Q: The target is phytanoyl-CoA dioxygenase, with this sequence: MQKIEQTETRILTPGQKQHLADKGYIVVPNVLSQDEVEIALGMFKSWQATIPNHNTIHRKCDPHGIYKHHQAGHQEHAWYIRTRPKVKQVFSEIWDTNELVVSFDGSCWIPKDTTAKDNFWCHSDQAPKDKGLTCYQGVIGLTDNKQRTLVVWEGTHTIHYEYFKRLGREKQSGAWQRIPNEDEENLKPLRRVLHIPPGAIAIWDSRTFHQNQYGPLNCEERYAQYVCMLPKNHAKNTANIQAKRLKYFKEKRTTSHWPYPLKVNGLQPRSWGDDSLRINYDELQEPNLEPYMETIKTLI

The starting minibinder is: EKRWRLDNIFRHKDLELRIYEDEDGYGNDIKFELYGVGDKDDLREFLKYIARQISEDEFEKAKEFLFNR

A: All the structures and binding effects discussed here are computed, and none is measured.

Q: Is the N8S variant a stronger binder?

A: No, it is predicted to be weaker, so the starting design remains the current lead. The binder's Asn8, in the first strand, rests against target Arg270 and hydrogen-bonds to Ser271 and Arg278. With serine, no reliable binding pose emerges. A short hydroxyl side chain probably cannot replace an amide that both donates and accepts hydrogen bonds at a longer reach.

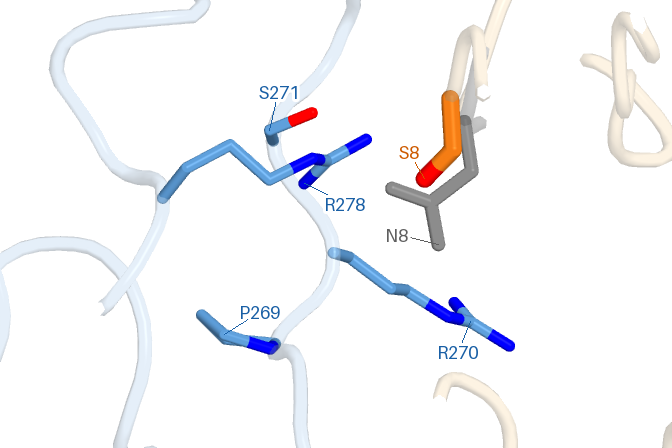
N8S is shown near target Pro269, Arg270, Ser271 and Arg278, with the old side chain gray, the new one orange and target residues blue. The close-ups each come from a single predicted structure, whose polar contacts are dashed; the text goes by what most predictions agree on, which may be fewer bonds.

Q: Would L6E+D7E outcompete the current lead for the target?

A: No, it is expected to lose by a wide margin and is dropped. In the binder's first strand, Leu6 lies against target Trp272, while Asp7 forms a salt bridge with Arg270 and pairs its backbone with Ser271 and Trp272. The variant has no trustworthy pose. Glutamate may be a poor substitute for a greasy leucine, but this step cannot separate the two mutations.

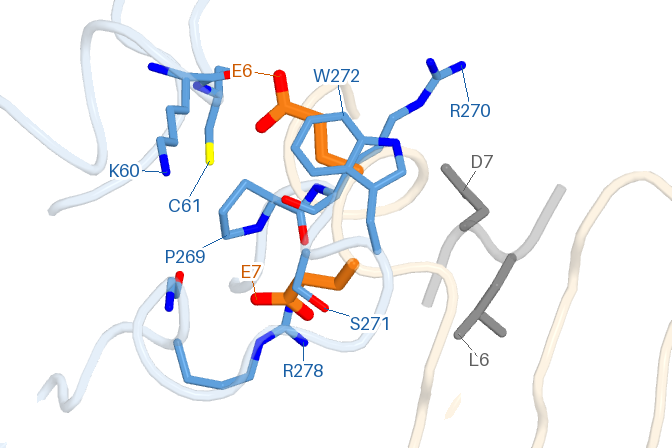
L6E+D7E is overlaid on the earlier pose, near target Arg270, Ser271, Trp272 and Arg278.

Q: True or false: E58D would boost the binder's affinity.

A: True, predicted affinity goes up, and this becomes the current lead. The mutation shortens an acidic side chain in the binder's second helix. Neither glutamate nor aspartate keeps a steady contact with the target, so the contacts do not explain the gain.

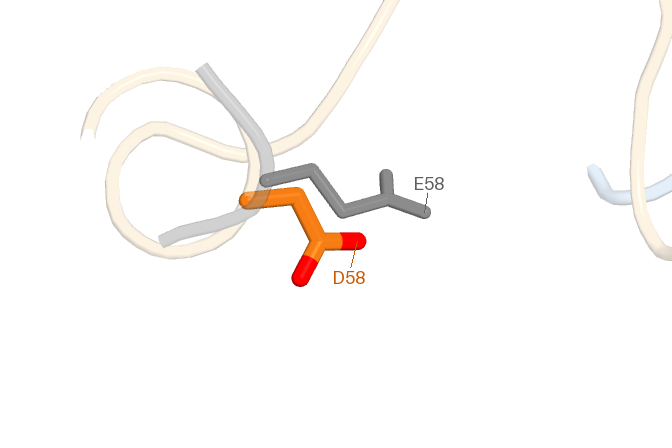
E58D is shown with no target residue close enough to draw.

Q: Is E56I bad news for binding?

A: Yes, modelled binding suffers, and Glu56 stays. This second-helix residue forms a salt bridge with target Lys244 and hydrogen-bonds to the backbone of Val264. Isoleucine gives up those interactions and leans against Lys263 instead. Nonpolar contact with a lysine seems a poor trade for charge pairing and hydrogen bonds.

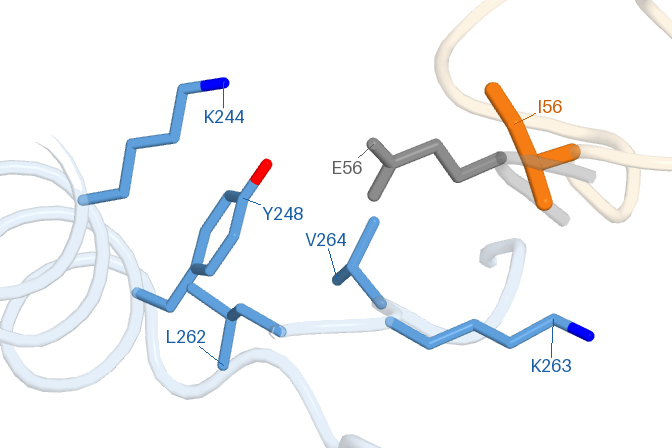
E56I is shown near target Lys244, Lys263 and Val264.

Q: How does Y26G affect recognition of the target?

A: Recognition looks essentially the same in the prediction, and the current lead keeps its tyrosine. Tyr26, in a binder loop, rests on target Arg178 and Pro180, whereas glycine makes no lasting contact. Either the ring's contact contributes little, or glycine's backbone freedom makes up for its loss.

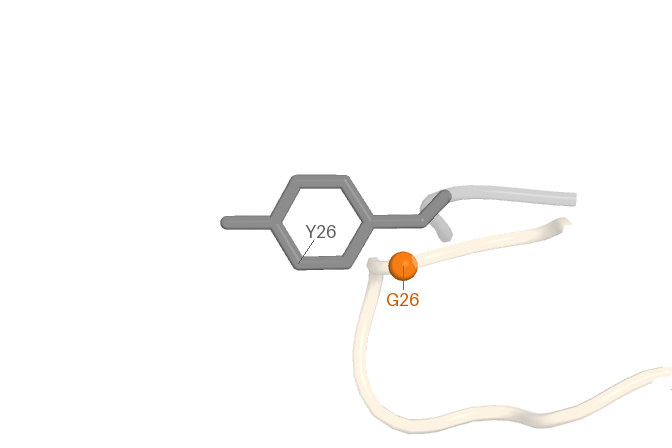
Y26G is shown with the old binder overlaid on the new pose and no target residue close enough to draw.

Q: How does E21P+R52E affect the thermodynamic favourability of binding?

A: It falls sharply in the prediction, so neither mutation is kept. The binder's Glu21, in the second strand, pairs with target Arg270. Its Arg52, in the first helix, forms a salt bridge with Glu251, hydrogen-bonds to the Arg253 backbone and meets Leu267 through both packing and backbone bonding.

The variant cannot be placed with confidence. Proline removes a charge and tends to disrupt strands, while a glutamate at 52 would face the like charge of target Glu251. Either could be responsible.

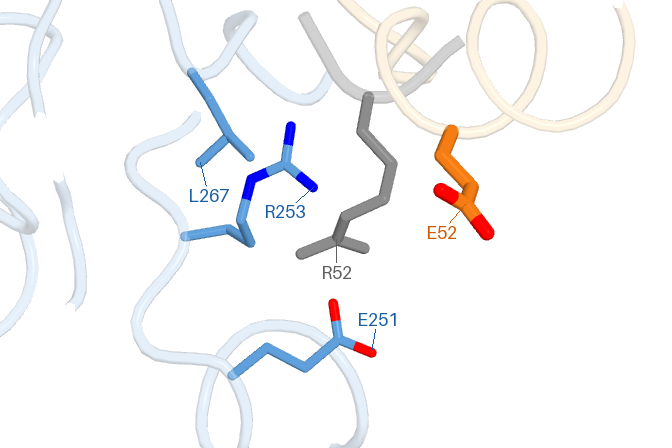
The R52E mutation is overlaid on the earlier pose, near target Glu251, Arg253 and Leu267.

Q: Is the L6S variant a stronger binder?

A: No, it is predicted to be much weaker and is set aside. In the current lead, the binder's Leu6 only grazes target Trp272, yet serine leaves no dependable pose. So light a contact hardly explains the loss. Both variants that make this position polar fare badly, so leucine may help hold the binder's first strand in shape.

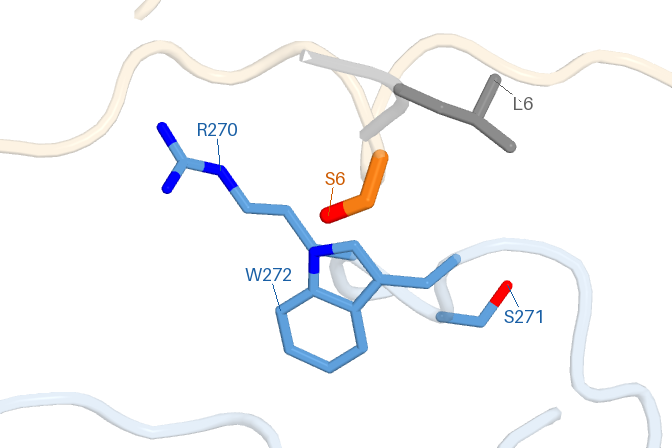
L6S is overlaid on the earlier pose, near target Arg270, Ser271 and Trp272.

Q: Would G25D+S55D outcompete the current lead?

A: Yes, the prediction suggests it would, and both mutations join E58D in the current lead. The binder's Ser55, in the loop between its helices, only brushes target Val264, Asn265 and Gly266. Asp55 forms a salt bridge with Lys68 and a hydrogen bond to the Gly266 backbone, and the binder's Glu56 now also settles against Val264.

In another binder loop, Gly25 has a backbone hydrogen bond to target Arg178, whereas Asp25 shows no steady contact here. The contacts point toward Asp55 as the source of the gain, but neither mutation is tried alone.

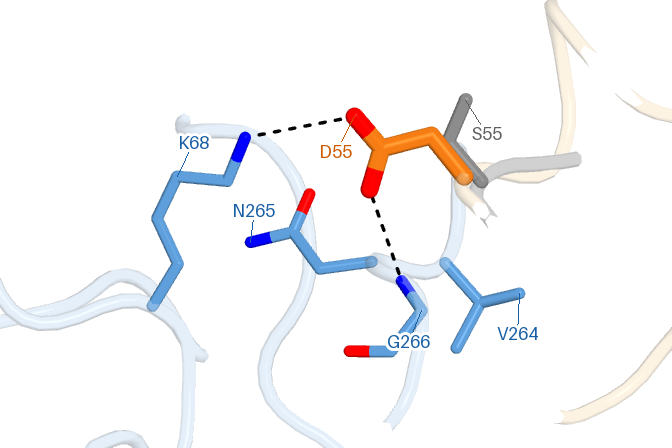
The S55D mutation is shown near target Lys68, Val264, Asn265 and Gly266.

Q: True or false: F10E would boost affinity.

A: False; computed affinity drops steeply, and Phe10 stays. This first-strand residue lies against target Gln268 and Arg278, and glutamate yields no convincing pose. An acid might seem a natural partner for arginine, but this spot appears to favor a flat ring that can lie along those long side chains.

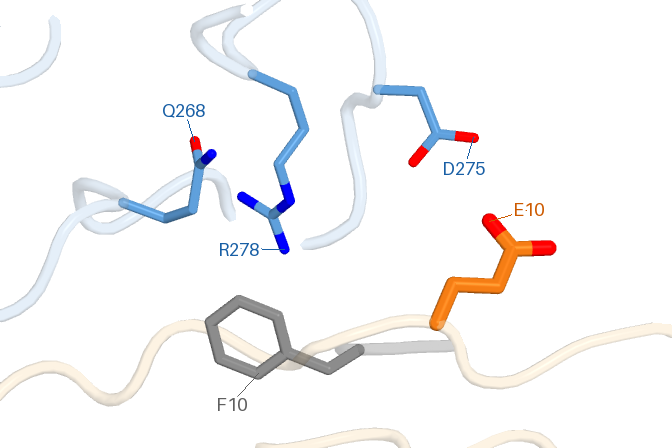
F10E is overlaid on the earlier pose, near target Gln268, Asp275 and Arg278.

Q: Is F10W bad news for binding?

A: Yes, predicted binding suffers, though less than with glutamate, and the current lead is unchanged. Tryptophan rests against the same target residues as phenylalanine, Gln268 and Arg278, so the contacts alone do not account for the decline. An aromatic ring seems enough to preserve the pose, but the larger one may fit less comfortably.

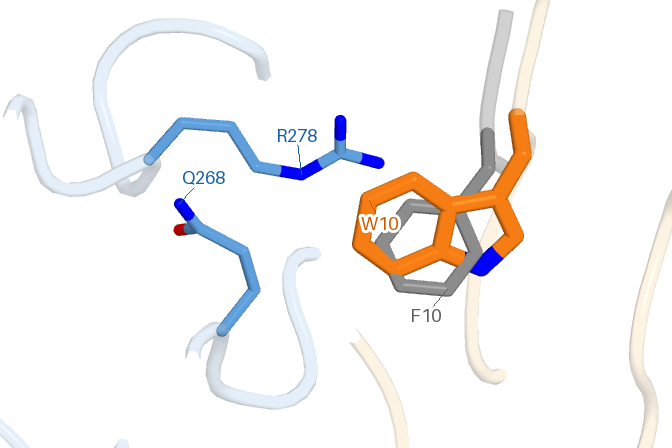
F10W is shown near target Gln268 and Arg278.

Q: What does Y26L do to recognition of the target?

A: Predicted recognition suffers greatly, so Tyr26 is retained. The tyrosine sits on target Arg178 and Pro180, and with leucine the complex has no well-defined pose. Losing the ring cannot be the whole reason, because glycine is tolerated. Leucine's branched shape may suit this binder loop poorly, though the contacts leave that open.

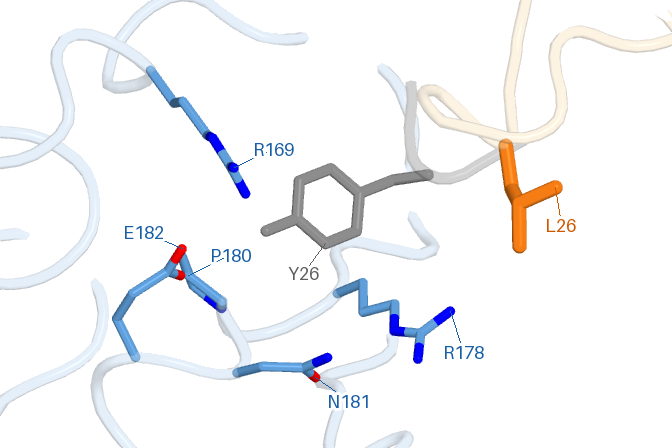
Y26L is overlaid on the earlier pose, near target Arg178, Pro180 and Asn181.

Q: How is the favourability of binding affected by D55E?

A: It is computed to go down a long way, and Asp55 stays. The aspartate links the loop between the binder's helices to target Lys68 and the Gly266 backbone. Glutamate has the same charge but gives no reliable pose. Its extra methylene probably puts the carboxylate out of position, which suggests that length matters here as well as charge.

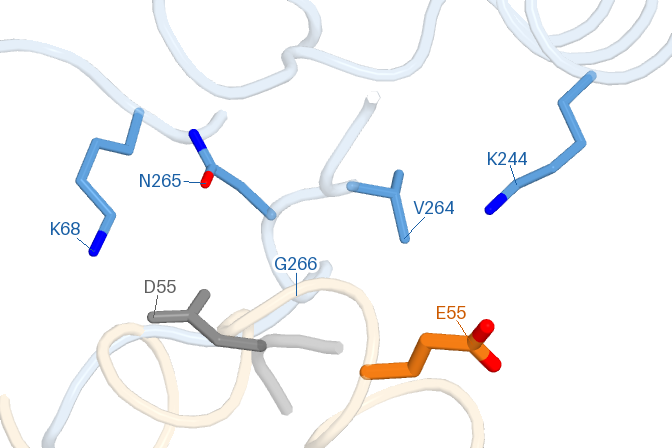
D55E is overlaid on the earlier pose, near target Lys68, Lys244 and Gly266.

Q: Is the R5H+N8H variant a stronger binder?

A: No, it is expected to be far weaker and is discarded. Both positions are in the binder's first strand. Arg5 sits near the like charge of target Arg270, while Asn8 hydrogen-bonds to Pro269, Ser271 and Arg278. Any relief from repulsion is not enough to give the variant a credible pose. Histidine may fit the asparagine's network poorly, in keeping with the serine result, but the change at position 5 could also contribute.

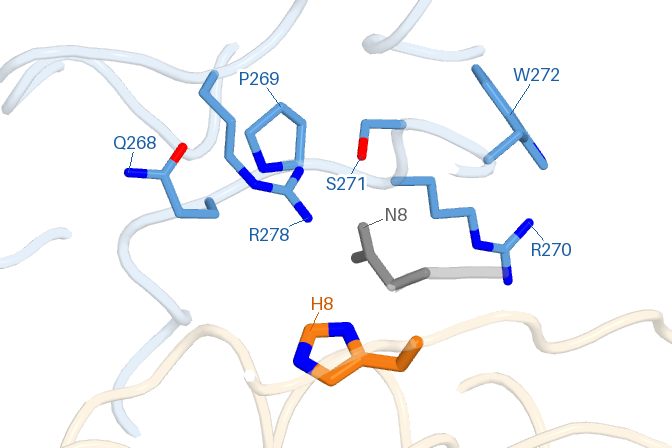
The N8H mutation is overlaid on the earlier pose, near target Pro269, Arg270, Ser271 and Arg278.

Q: Would D7A outcompete the current lead?

A: Yes, it is predicted to win, and Ala7 enters the current lead. Alanine gives up the aspartate's salt bridge with target Arg270, but still rests against that residue and keeps the backbone hydrogen bonds to Ser271 and Trp272. Elsewhere, the binder's Tyr26 loses its contact with Arg178.

The salt bridge therefore looks dispensable, and lost contacts do not explain a gain. Alanine may suit the backbone pairing better, since aspartate is generally a poor strand former.

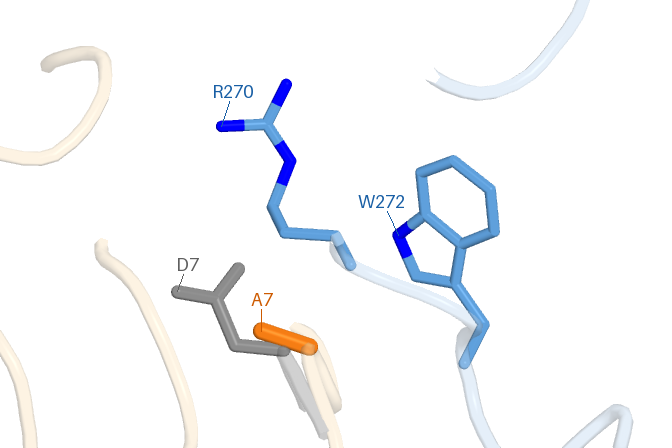
D7A is shown near target Arg270 and Trp272.

Q: True or false: R5A+D24F would boost affinity.

A: False; modelled affinity falls heavily, and both mutations are dropped. The binder's Arg5 now just skims target Trp272, and its loop residue Asp24 has no steady target contact. Even so, the variant cannot be positioned reliably. These sparse contacts explain little, and the cause could be removing the long arginine, putting a hydrophobic ring in the loop, or both.

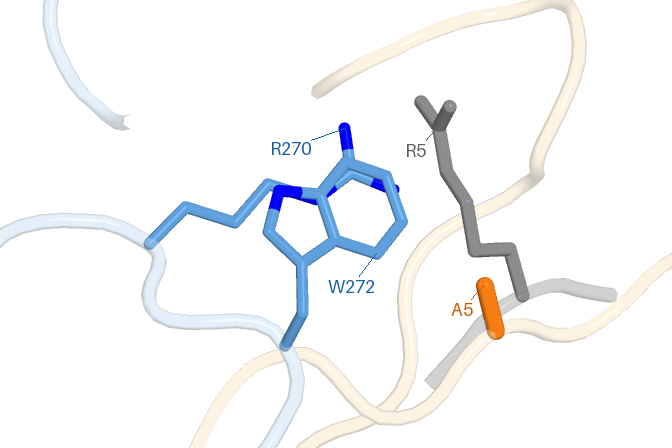
The R5A mutation is shown near target Arg270 and Trp272.

Q: Is I30L bad news for binding?

A: No, it is good news: predicted binding rises, and the mutation is carried forward. Ile30, in the binder's third strand, has no steady target contact, while leucine lightly touches Arg270. That is thin evidence for a cause. Moving the side chain's branch point may also help the binder's own packing.

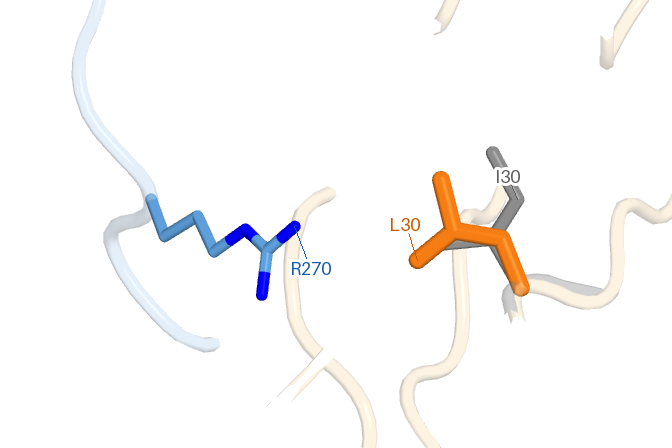
I30L is shown near target Arg270.

Q: Which design comes out best overall?

A: The one carrying D7A+G25D+I30L+S55D+E58D. It is predicted to bind far better than the start, with a confidently modelled interface. Its sequence is: EKRWRLANIFRHKDLELRIYEDEDDYGNDLKFELYGVGDKDDLREFLKYIARQIDEDDFEKAKEFLFNR

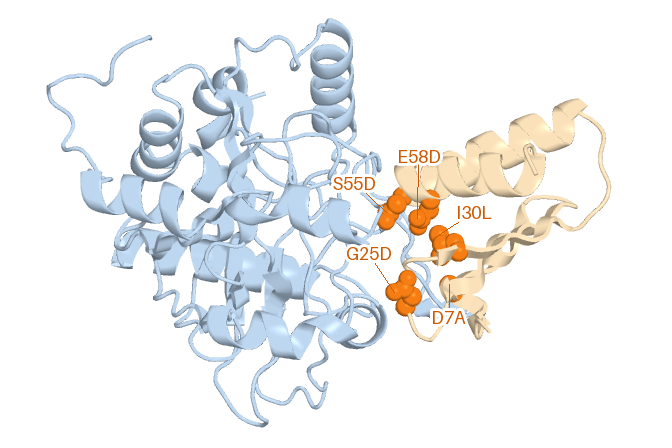
The final complex is shown with the target pale blue, the binder pale orange and side chains that differ from the start as orange spheres.

Q: What does this target want from a binder?

A: The predictions favor a binder that grips the target's loop from Lys263 to Arg278 in two places. Along the first strand, they favor a small alanine at 7 with its backbone paired to target Ser271 and Trp272, an asparagine at 8 for hydrogen bonding, and a phenylalanine at 10 against Gln268 and Arg278. The binder's Arg5 and Ile9 add contact with Trp272 and Gly273, and its Glu21 pairs with Arg270.

Around the helices, the binder's Arg52 pairs with target Glu251, and its Gln53 bonds to the backbone of Leu267 and Gln268. Acidic side chains then meet target lysines: Asp55 with Lys68, Glu56 with Lys244 and Asp57 with Lys263. At the edge of the final interface, the binder's Asp25 reaches Arg178 and its Asn28 rests on Trp176. Leu30 and Asp58 are favored too, for reasons the contacts leave unclear.

The predictions argue against a polar residue at binder position 6, replacing Asn8, an acid or a larger ring at 10, leucine at 26, a longer acid at 55 and isoleucine at 56. Although this target surface is rich in basic residues, acids appear to help only where their length and position fit.